An arginine stands on a helix of the target, the lone positive charge in a site rich in glutamates and hydrophobic side chains. The target is a DUF695 domain-containing protein from Porphyromonadaceae, and the binder is an antibody Fv. Every structure and binding outcome here is computed, not measured.

Target sequence: MKLTDRWFTSISEDEKGNIVFVNGRLELDEFRLSGKLKIRIEIRWSYEADEQGLPTESAGKQIEEIELLIRKAMEKDKLAIMTGNYTGGGTKYWVYYARTERVFGERLNEVLAPYETLPLEIECEVDTDWEEYLDMLSMKDENSI

Starting design: VH: QVQLQESGPGLVKPSETLSLTCTVSGFSKFLEYFHWVRQAPGKGLEWLGVIDTDGETSYNTPFTSRLTISVDTSKNQFSLKLSSVTAADTAVYYCAREQYNRSDHWGQGTLVTVSS VL: EIVLTQSPDFQSVTPKEKVTITCRASQSVSKKLHWYQQKPDQSPKLLIKHATYLQSGIPSRFSGSGSGTDFTLTINSLEAEDAATYYCQQFNSYPLTFGQGTKLEIK

Co-folded model of the target and the binder:
Amino acid sequence: MKLTDRWFTSISEDEKGNIVFVNGRLELDEFRLSGKLKIRIEIRWSYEADEQGLPTESAGKQIEEIELLIRKAMEKDKLAIMTGNYTGGGTKYWVYYARTERVFGERLNEVLAPYETLPLEIECEVDTDWEEYLDMLSMKDENSI
Amino acid sequence: QVQLQESGPGLVKPSETLSLTCTVSGFSKFLEYFHWVRQAPGKGLEWLGVIDTDGETSYNTPFTSRLTISVDTSKNQFSLKLSSVTAADTAVYYCAREQYNRSDHWGQGTLVTVSS
Amino acid sequence: EIVLTQSPDFQSVTPKEKVTITCRASQSVSKKLHWYQQKPDQSPKLLIKHATYLQSGIPSRFSGSGSGTDFTLTINSLEAEDAATYYCQQFNSYPLTFGQGTKLEIK
Repeated sequence: MKLTDRWFTSISEDEKGNIVFVNGRLELDEFRLSGKLKIRIEIRWSYEADEQGLPTESAGKQIEEIELLIRKAMEKDKLAIMTGNYTGGGTKYWVYYARTERVFGERLNEVLAPYETLPLEIECEVDTDWEEYLDMLSMKDENSI
Repeated sequence: QVQLQESGPGLVKPSETLSLTCTVSGFSKFLEYFHWVRQAPGKGLEWLGVIDTDGETSYNTPFTSRLTISVDTSKNQFSLKLSSVTAADTAVYYCAREQYNRSDHWGQGTLVTVSS
Repeated sequence: EIVLTQSPDFQSVTPKEKVTITCRASQSVSKKLHWYQQKPDQSPKLLIKHATYLQSGIPSRFSGSGSGTDFTLTINSLEAEDAATYYCQQFNSYPLTFGQGTKLEIK
């Protein structure tokens, strides 16, 4: 039931060979095994990219600001928790596991209300056993924290 | 971008069923809501009901016995059927799409006249 | 059902003046209230979301305030194109409801 802030970082590639940074969250077995967070929600942000496919300085600052706002709002009462994020090839992905998509969407709208419409695309699916999260975890270094 | 387009007969006889279709530019896998709203000539806006992409509905109280809203995701459409119409049901009917991130899109509206 | 009462029903206004429209809810809707603009023969257009936030593409002369039961839409220097009917709408609970509307005309 305690949510820690422990992460690993790994490097991958997309289909075009762009570098993709992967941040995966650790020590989530209690949440995964509880069966309470069954909905995988993936938020994709198409950002202004530099020559390496990473965010420009201004895009990166905005992405970081929005990421912190969403994460704080969702994790405050553990409505959802961020389990990983991906950055590269002109795209930022945030992955949450949530109790319900309806309440997640309502909270997201409240958080984003002060902002102009952002270039977000959102998908969800039922992933009761967190199979996608476990696949991401396979990218962790043996020596990661 | 998002485009909504109402279609259906502009004239309906009393006691018959008013049937309208709203064509959308696609459905998301994440929660979206599709609303029907009407406006009688010279009057204000009246919310009729809502459907999500899973087919779950909520109707305004006066319409619960007469109104059916449905969705057909294979055709990118959602529909309204209002049974037993009277002259009081004459209005411009709007479909509207509610998305995450507070994008709010309305169709252009279609006038339906209930007259013998 | 949550009833929204707007004031005034109608107002004739001189360009460049400040206009204030109020919306009162029969019970608290927190900040779950939108403001819409509707010009003749057009669909409603979202102006203000969540009581106070300006929708993308809406001029900054529009602003909203309030929470709970009392809400205000302000047009800080009226322009001729702002002649329209304005509606508040609550989304705190179903059924969603609109205020009766406030029609603004230009003198």

Binder residues are labelled heavy or light, and numbering runs sequentially along each chain, not by an antibody scheme.

The first variant is heavy Y100M, in CDR-H3. The tyrosine lies against target L120 and I122 and hydrogen bonds to the L120 backbone. Placed in the starting design, the mutation seems inconsequential for predicted binding and is not kept. Methionine meets target G105, N109 and I122, while heavy D52 loses its salt bridge to target R102. The gains and losses may roughly cancel.

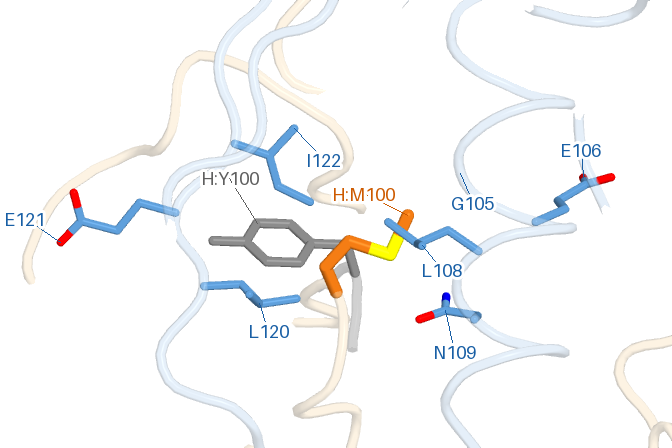
Heavy Y100M, with the old side chain in gray, the new one in orange, and target residues including G105, N109, L120 and I122 in blue. In every panel, a dashed line is a polar contact in that particular model; only those that persist from model to model count as bonds in the text.

Light Y53D changes a CDR-L2 tyrosine that rests on target A113 and P114, where a helix gives way to a loop. The substitution sharply reduces predicted affinity. No reliable binding pose emerges, but a short, charged side chain is plausibly a poor cover for two nonpolar residues.

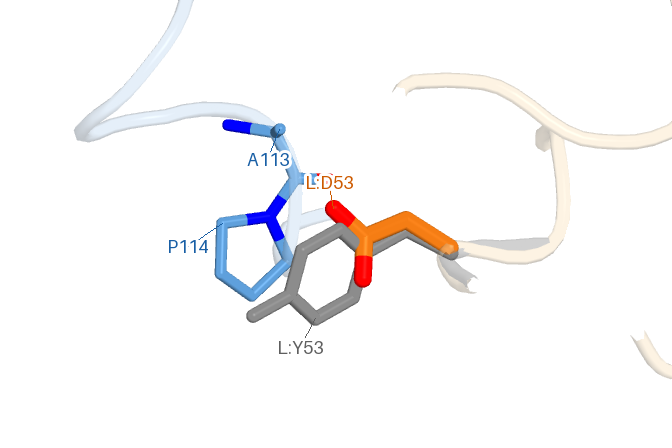
Light Y53D, laid onto the earlier pose beside target A113 and P114.

Heavy R102I replaces a CDR-H3 arginine that has no consistent contact with the target. Compared with the starting design, it is predicted to reduce affinity greatly. The variant cannot be placed with confidence, and the starting contacts do not explain the loss.

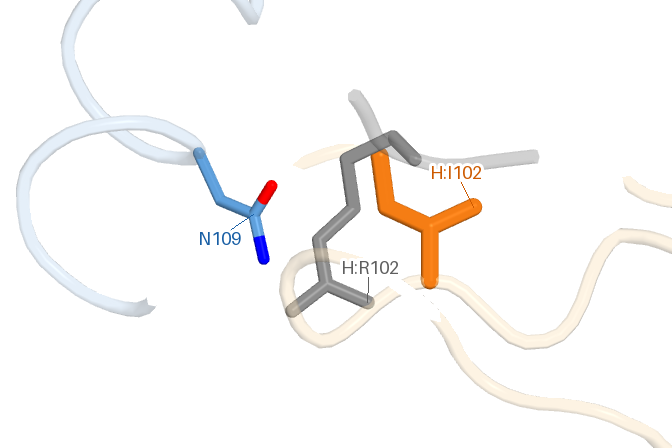
Heavy R102I, laid onto the earlier pose near target N109.

Light Y53M exchanges the ring on target A113 and P114 for a flexible, nonpolar chain. It appears strongly unfavorable to modelled binding. The pose is again uncertain, though the result suggests that hydrophobicity alone is not enough here.

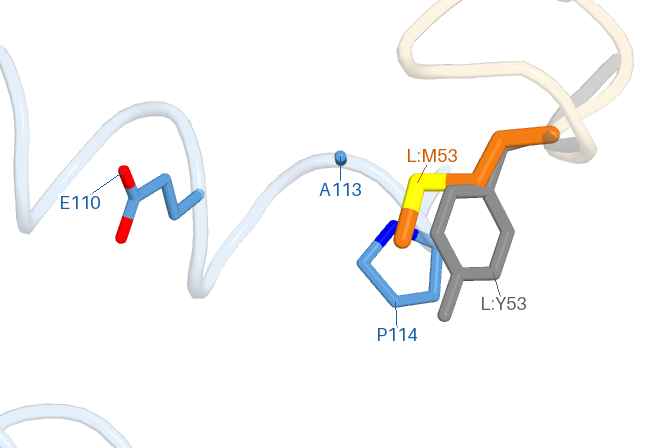
Light Y53M, overlaid on the earlier pose with target E110, A113 and P114.

Heavy Y100P removes the tyrosine's packing against target L120 and I122, along with its hydrogen bond. The substitution enhances predicted affinity and gives the best design so far. Proline only grazes target L108, N109 and I122. Elsewhere, heavy F30 reaches target E123, heavy L31 gains a backbone hydrogen bond to target E101, and heavy N101 settles against target L120, although the heavy D52 salt bridge is lost. Because proline restricts the backbone, it may help by shaping the loop and how the binder sits.

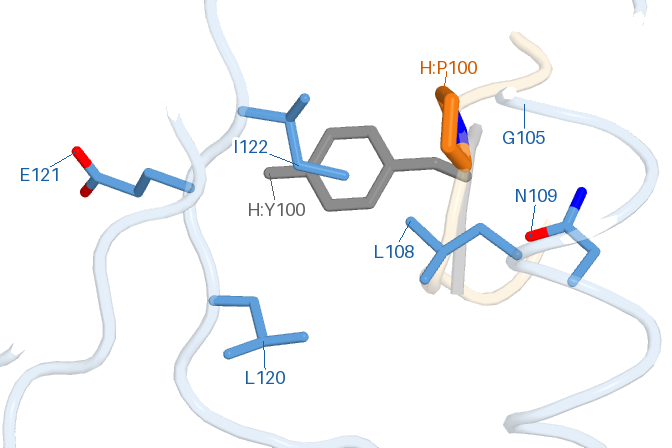
Heavy Y100P among target G105, L108, N109, L120 and I122.

Heavy D54H, in CDR-H2, replaces an aspartate that sits close to another negative charge, target E101. Compared with the best design so far, it is predicted to enhance affinity, and it is carried forward with the proline. Histidine hydrogen bonds to that glutamate, probably turning a repulsion into an attraction.

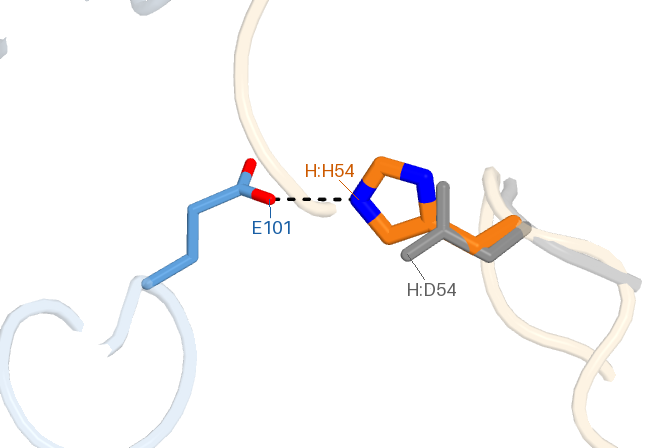
Heavy D54H next to target E101.

Heavy L31I alters a CDR-H1 leucine that touches target E101 and R102 and hydrogen bonds to E101 through its own backbone. The mutation seems favorable to predicted binding and joins the other two in the best design so far. Isoleucine keeps both contacts with target E101 but leaves R102, and heavy P100 now rests on target G105. Branching nearer the backbone may let the loops sit more snugly against the helix.

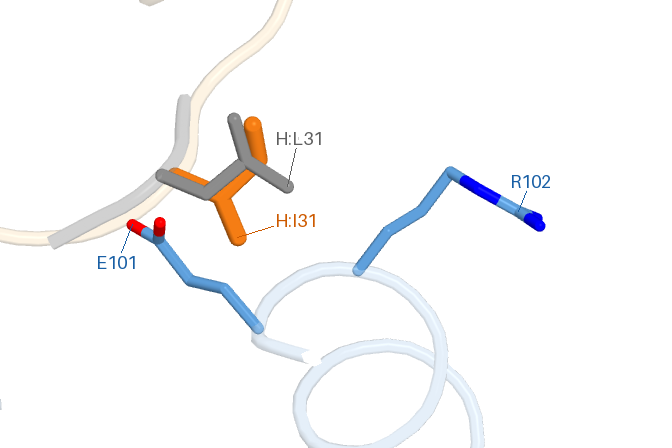
Heavy L31I beside target E101 and R102.

Heavy F30L changes the neighboring phenylalanine, which spans target E101 and G105 on the helix and I41, I122 and C124 on the strands. The substitution greatly reduces computed affinity. Leucine retains only target I122, despite new contacts from heavy I31 to target C124 and from light Y94 to target R102. Glycine has no side chain, so target G105 probably leaves a space that a broad ring fills better than leucine does.

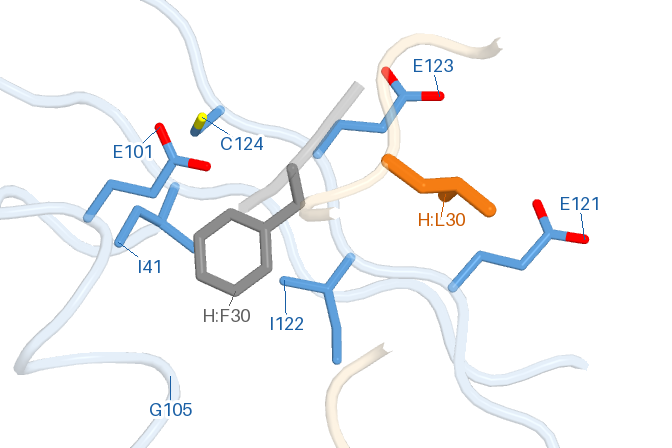
Heavy F30L with target I41, E101, G105, I122 and C124.

Heavy H54R puts a full positive charge where histidine hydrogen bonds to target E101. Compared with the best design so far, it is predicted to reduce affinity. Arginine forms a salt bridge with the glutamate, but the backbone hydrogen bond between heavy K29 and target C124 disappears. Fitting the longer side chain may cost more than the charge pair returns.

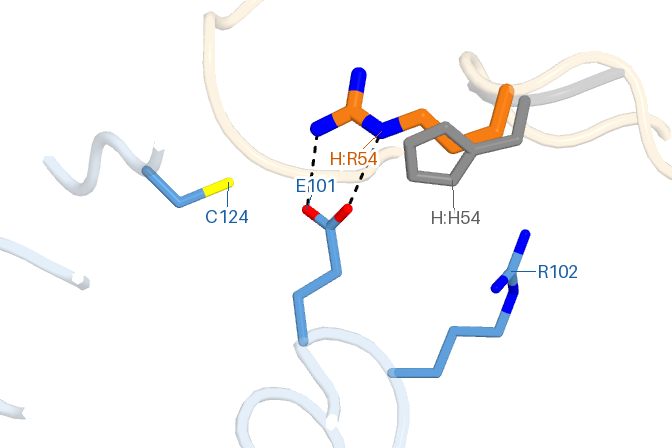
Heavy H54R with target E101, R102 and C124.

Light Y53K brings lysine to the position covering target A113 and P114. It appears highly unfavorable to predicted binding. Lysine lies along target P114, Y115 and E116, away from A113. Light K49 also loses its hold on target A113 and the Y115 backbone, and heavy N101 parts from target L120. The tyrosine may therefore help position other residues as well as making contacts of its own.

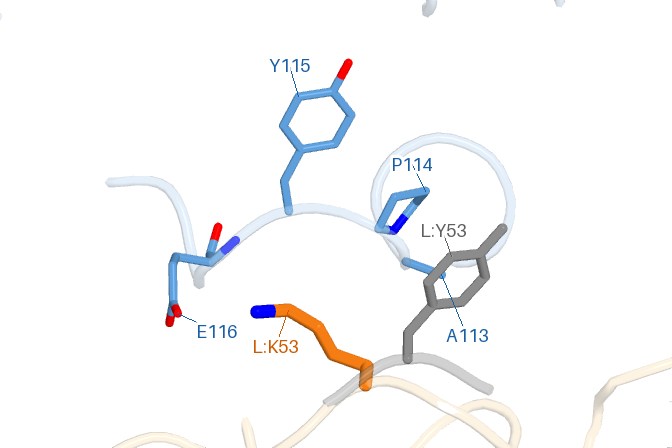
Light Y53K along target A113, P114, Y115 and E116.

Light S56G removes a CDR-L2 side chain that hydrogen bonds to target E116 and T117. The substitution is about neutral for predicted affinity, so serine stays. Glycine merely brushes target E116. Such hydrogen bonds may be worth little if water can readily replace them.

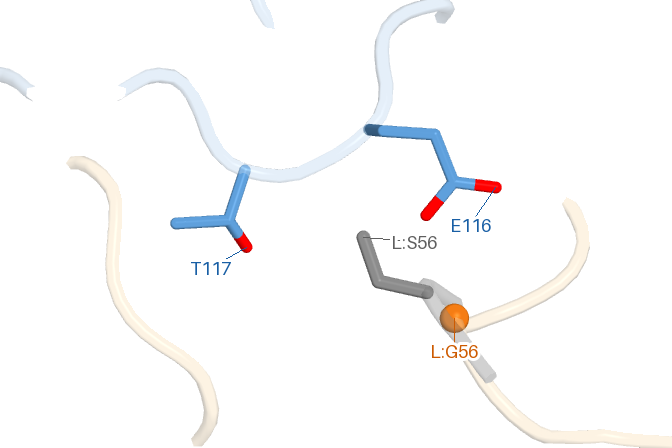
Light S56G near target E116 and T117.

Heavy Y33W enlarges a CDR-H1 ring that leans on target R102. Compared with the best design so far, it is predicted to reduce affinity. Tryptophan makes only glancing contact with the arginine, perhaps because the larger ring cannot adopt the same orientation.

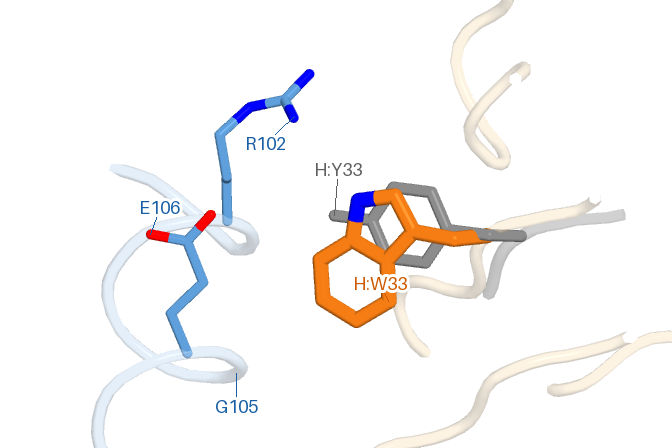
Heavy Y33W with target R102, G105 and E106.

Heavy Y33L swaps the same tyrosine on target R102 for a smaller, aliphatic residue. It seems unfavorable to modelled binding. Leucine hardly reaches the arginine. Taken with the tryptophan result, this suggests that the contact needs a flat face of about tyrosine's size.

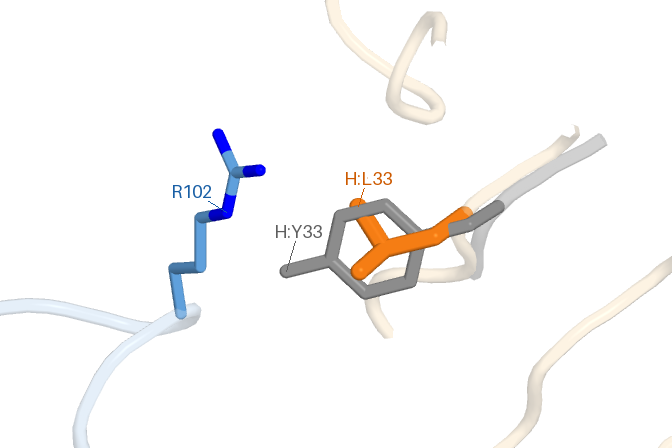
Heavy Y33L beside target R102.

Light Y53M returns, now replacing the tyrosine on target A113 and P114 in a design with three heavy-chain mutations. The substitution sharply reduces predicted affinity. This time methionine touches both residues, yet light K49 loses its hydrogen bond to the target Y115 backbone, light H50 leaves target E110, and light S56 loses its hydrogen bond to target E116. A rigid ring may organize this region in a way that a flexible chain cannot.

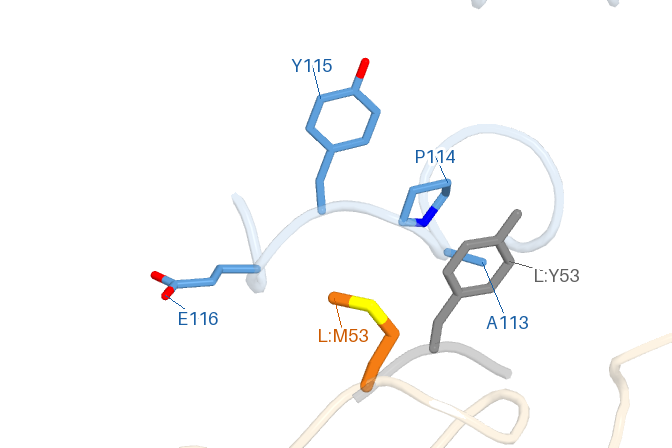
Light Y53M with target A113, P114, Y115 and E116.

Heavy F30N puts a small amide in place of the ring that contacts target I41, E101, G105, I122 and C124. Compared with the best design so far, it is predicted to bind far more weakly. Asparagine touches target I122 and hydrogen bonds to its backbone and to E121. Heavy I31 trades its hydrogen bond to target E101 for contacts with I122 and C124, and light K49 loses its bond to target Y115. CDR-H1 seems to slide toward the strand, where new polar contacts do not repay the lost packing.

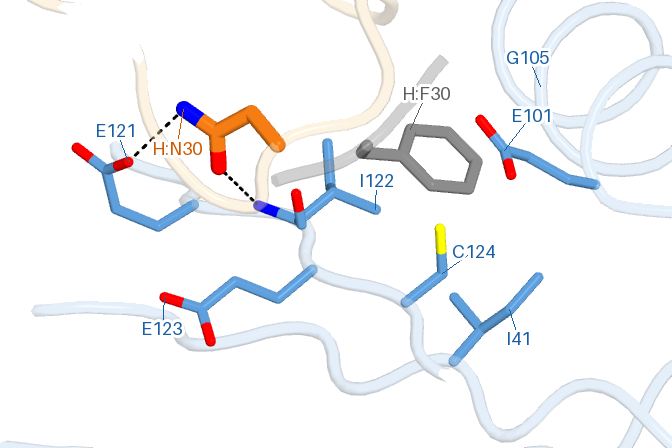
Heavy F30N among target I41, E101, G105, E121, I122 and C124.

Heavy H54S shortens the residue that hydrogen bonds to target E101. It appears unfavorable to computed binding. Serine makes no lasting contact and is probably too short to reach. Histidine's advantage thus seems to involve the hydrogen bond itself, beyond the absence of a negative charge.

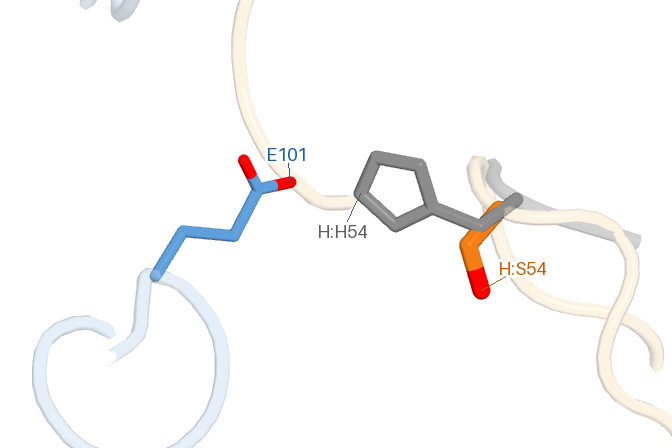
Heavy H54S near target E101.

Heavy K29L changes a CDR-H1 lysine that lies against target E123 and shares a backbone hydrogen bond with target C124. The substitution reduces predicted affinity. Leucine keeps both contacts and heavy F30 gains target F104, while heavy P100 loses target G105. These changes do not clearly explain the result, though lysine's charge may suit the nearby glutamate.

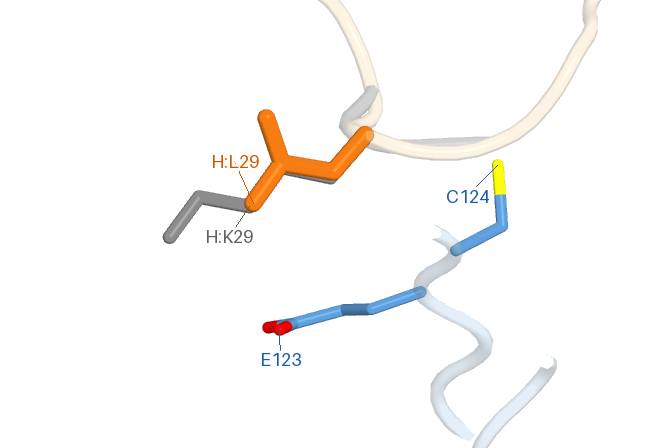
Heavy K29L beside target E123 and C124.

The best design overall carries heavy L31I, D54H and Y100P, with the light chain unchanged. It is predicted to bind far better than the starting design, and its interface is modelled with confidence.

Final design: VH: QVQLQESGPGLVKPSETLSLTCTVSGFSKFIEYFHWVRQAPGKGLEWLGVIDTHGETSYNTPFTSRLTISVDTSKNQFSLKLSSVTAADTAVYYCAREQPNRSDHWGQGTLVTVSS VL: EIVLTQSPDFQSVTPKEKVTITCRASQSVSKKLHWYQQKPDQSPKLLIKHATYLQSGIPSRFSGSGSGTDFTLTINSLEAEDAATYYCQQFNSYPLTFGQGTKLEIK

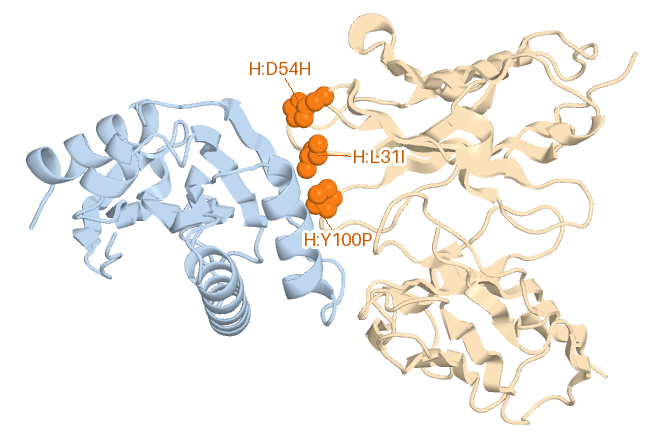
The final complex, with the target in pale blue, the binder in pale orange, and heavy L31I, D54H and Y100P as orange spheres.

The predictions favor a binder with two aromatic anchors: phenylalanine at heavy 30, between the target's helix and strands, and tyrosine at light 53, over target A113 and P114. Around target E101 they prefer isoleucine at heavy 31 and a medium-sized hydrogen-bonding partner, histidine, at heavy 54. Tyrosine at heavy 33 suits target R102, and lysine at heavy 29 suits target E123. In CDR-H3 they favor proline at heavy 100 and arginine at heavy 102, which hydrogen bonds to the target L120 backbone in the final model. Heavy N101 and light K49 also bond to the target's backbone but are untested, while light 56 tolerates glycine.

They argue against nonaromatic replacements for either anchor, an acid beside target E101, a larger or smaller residue at heavy 33, and hydrophobic replacements for heavy K29 or R102. Even a new salt bridge or hydrogen bond can be a poor trade in these models when neighboring contacts are lost with it.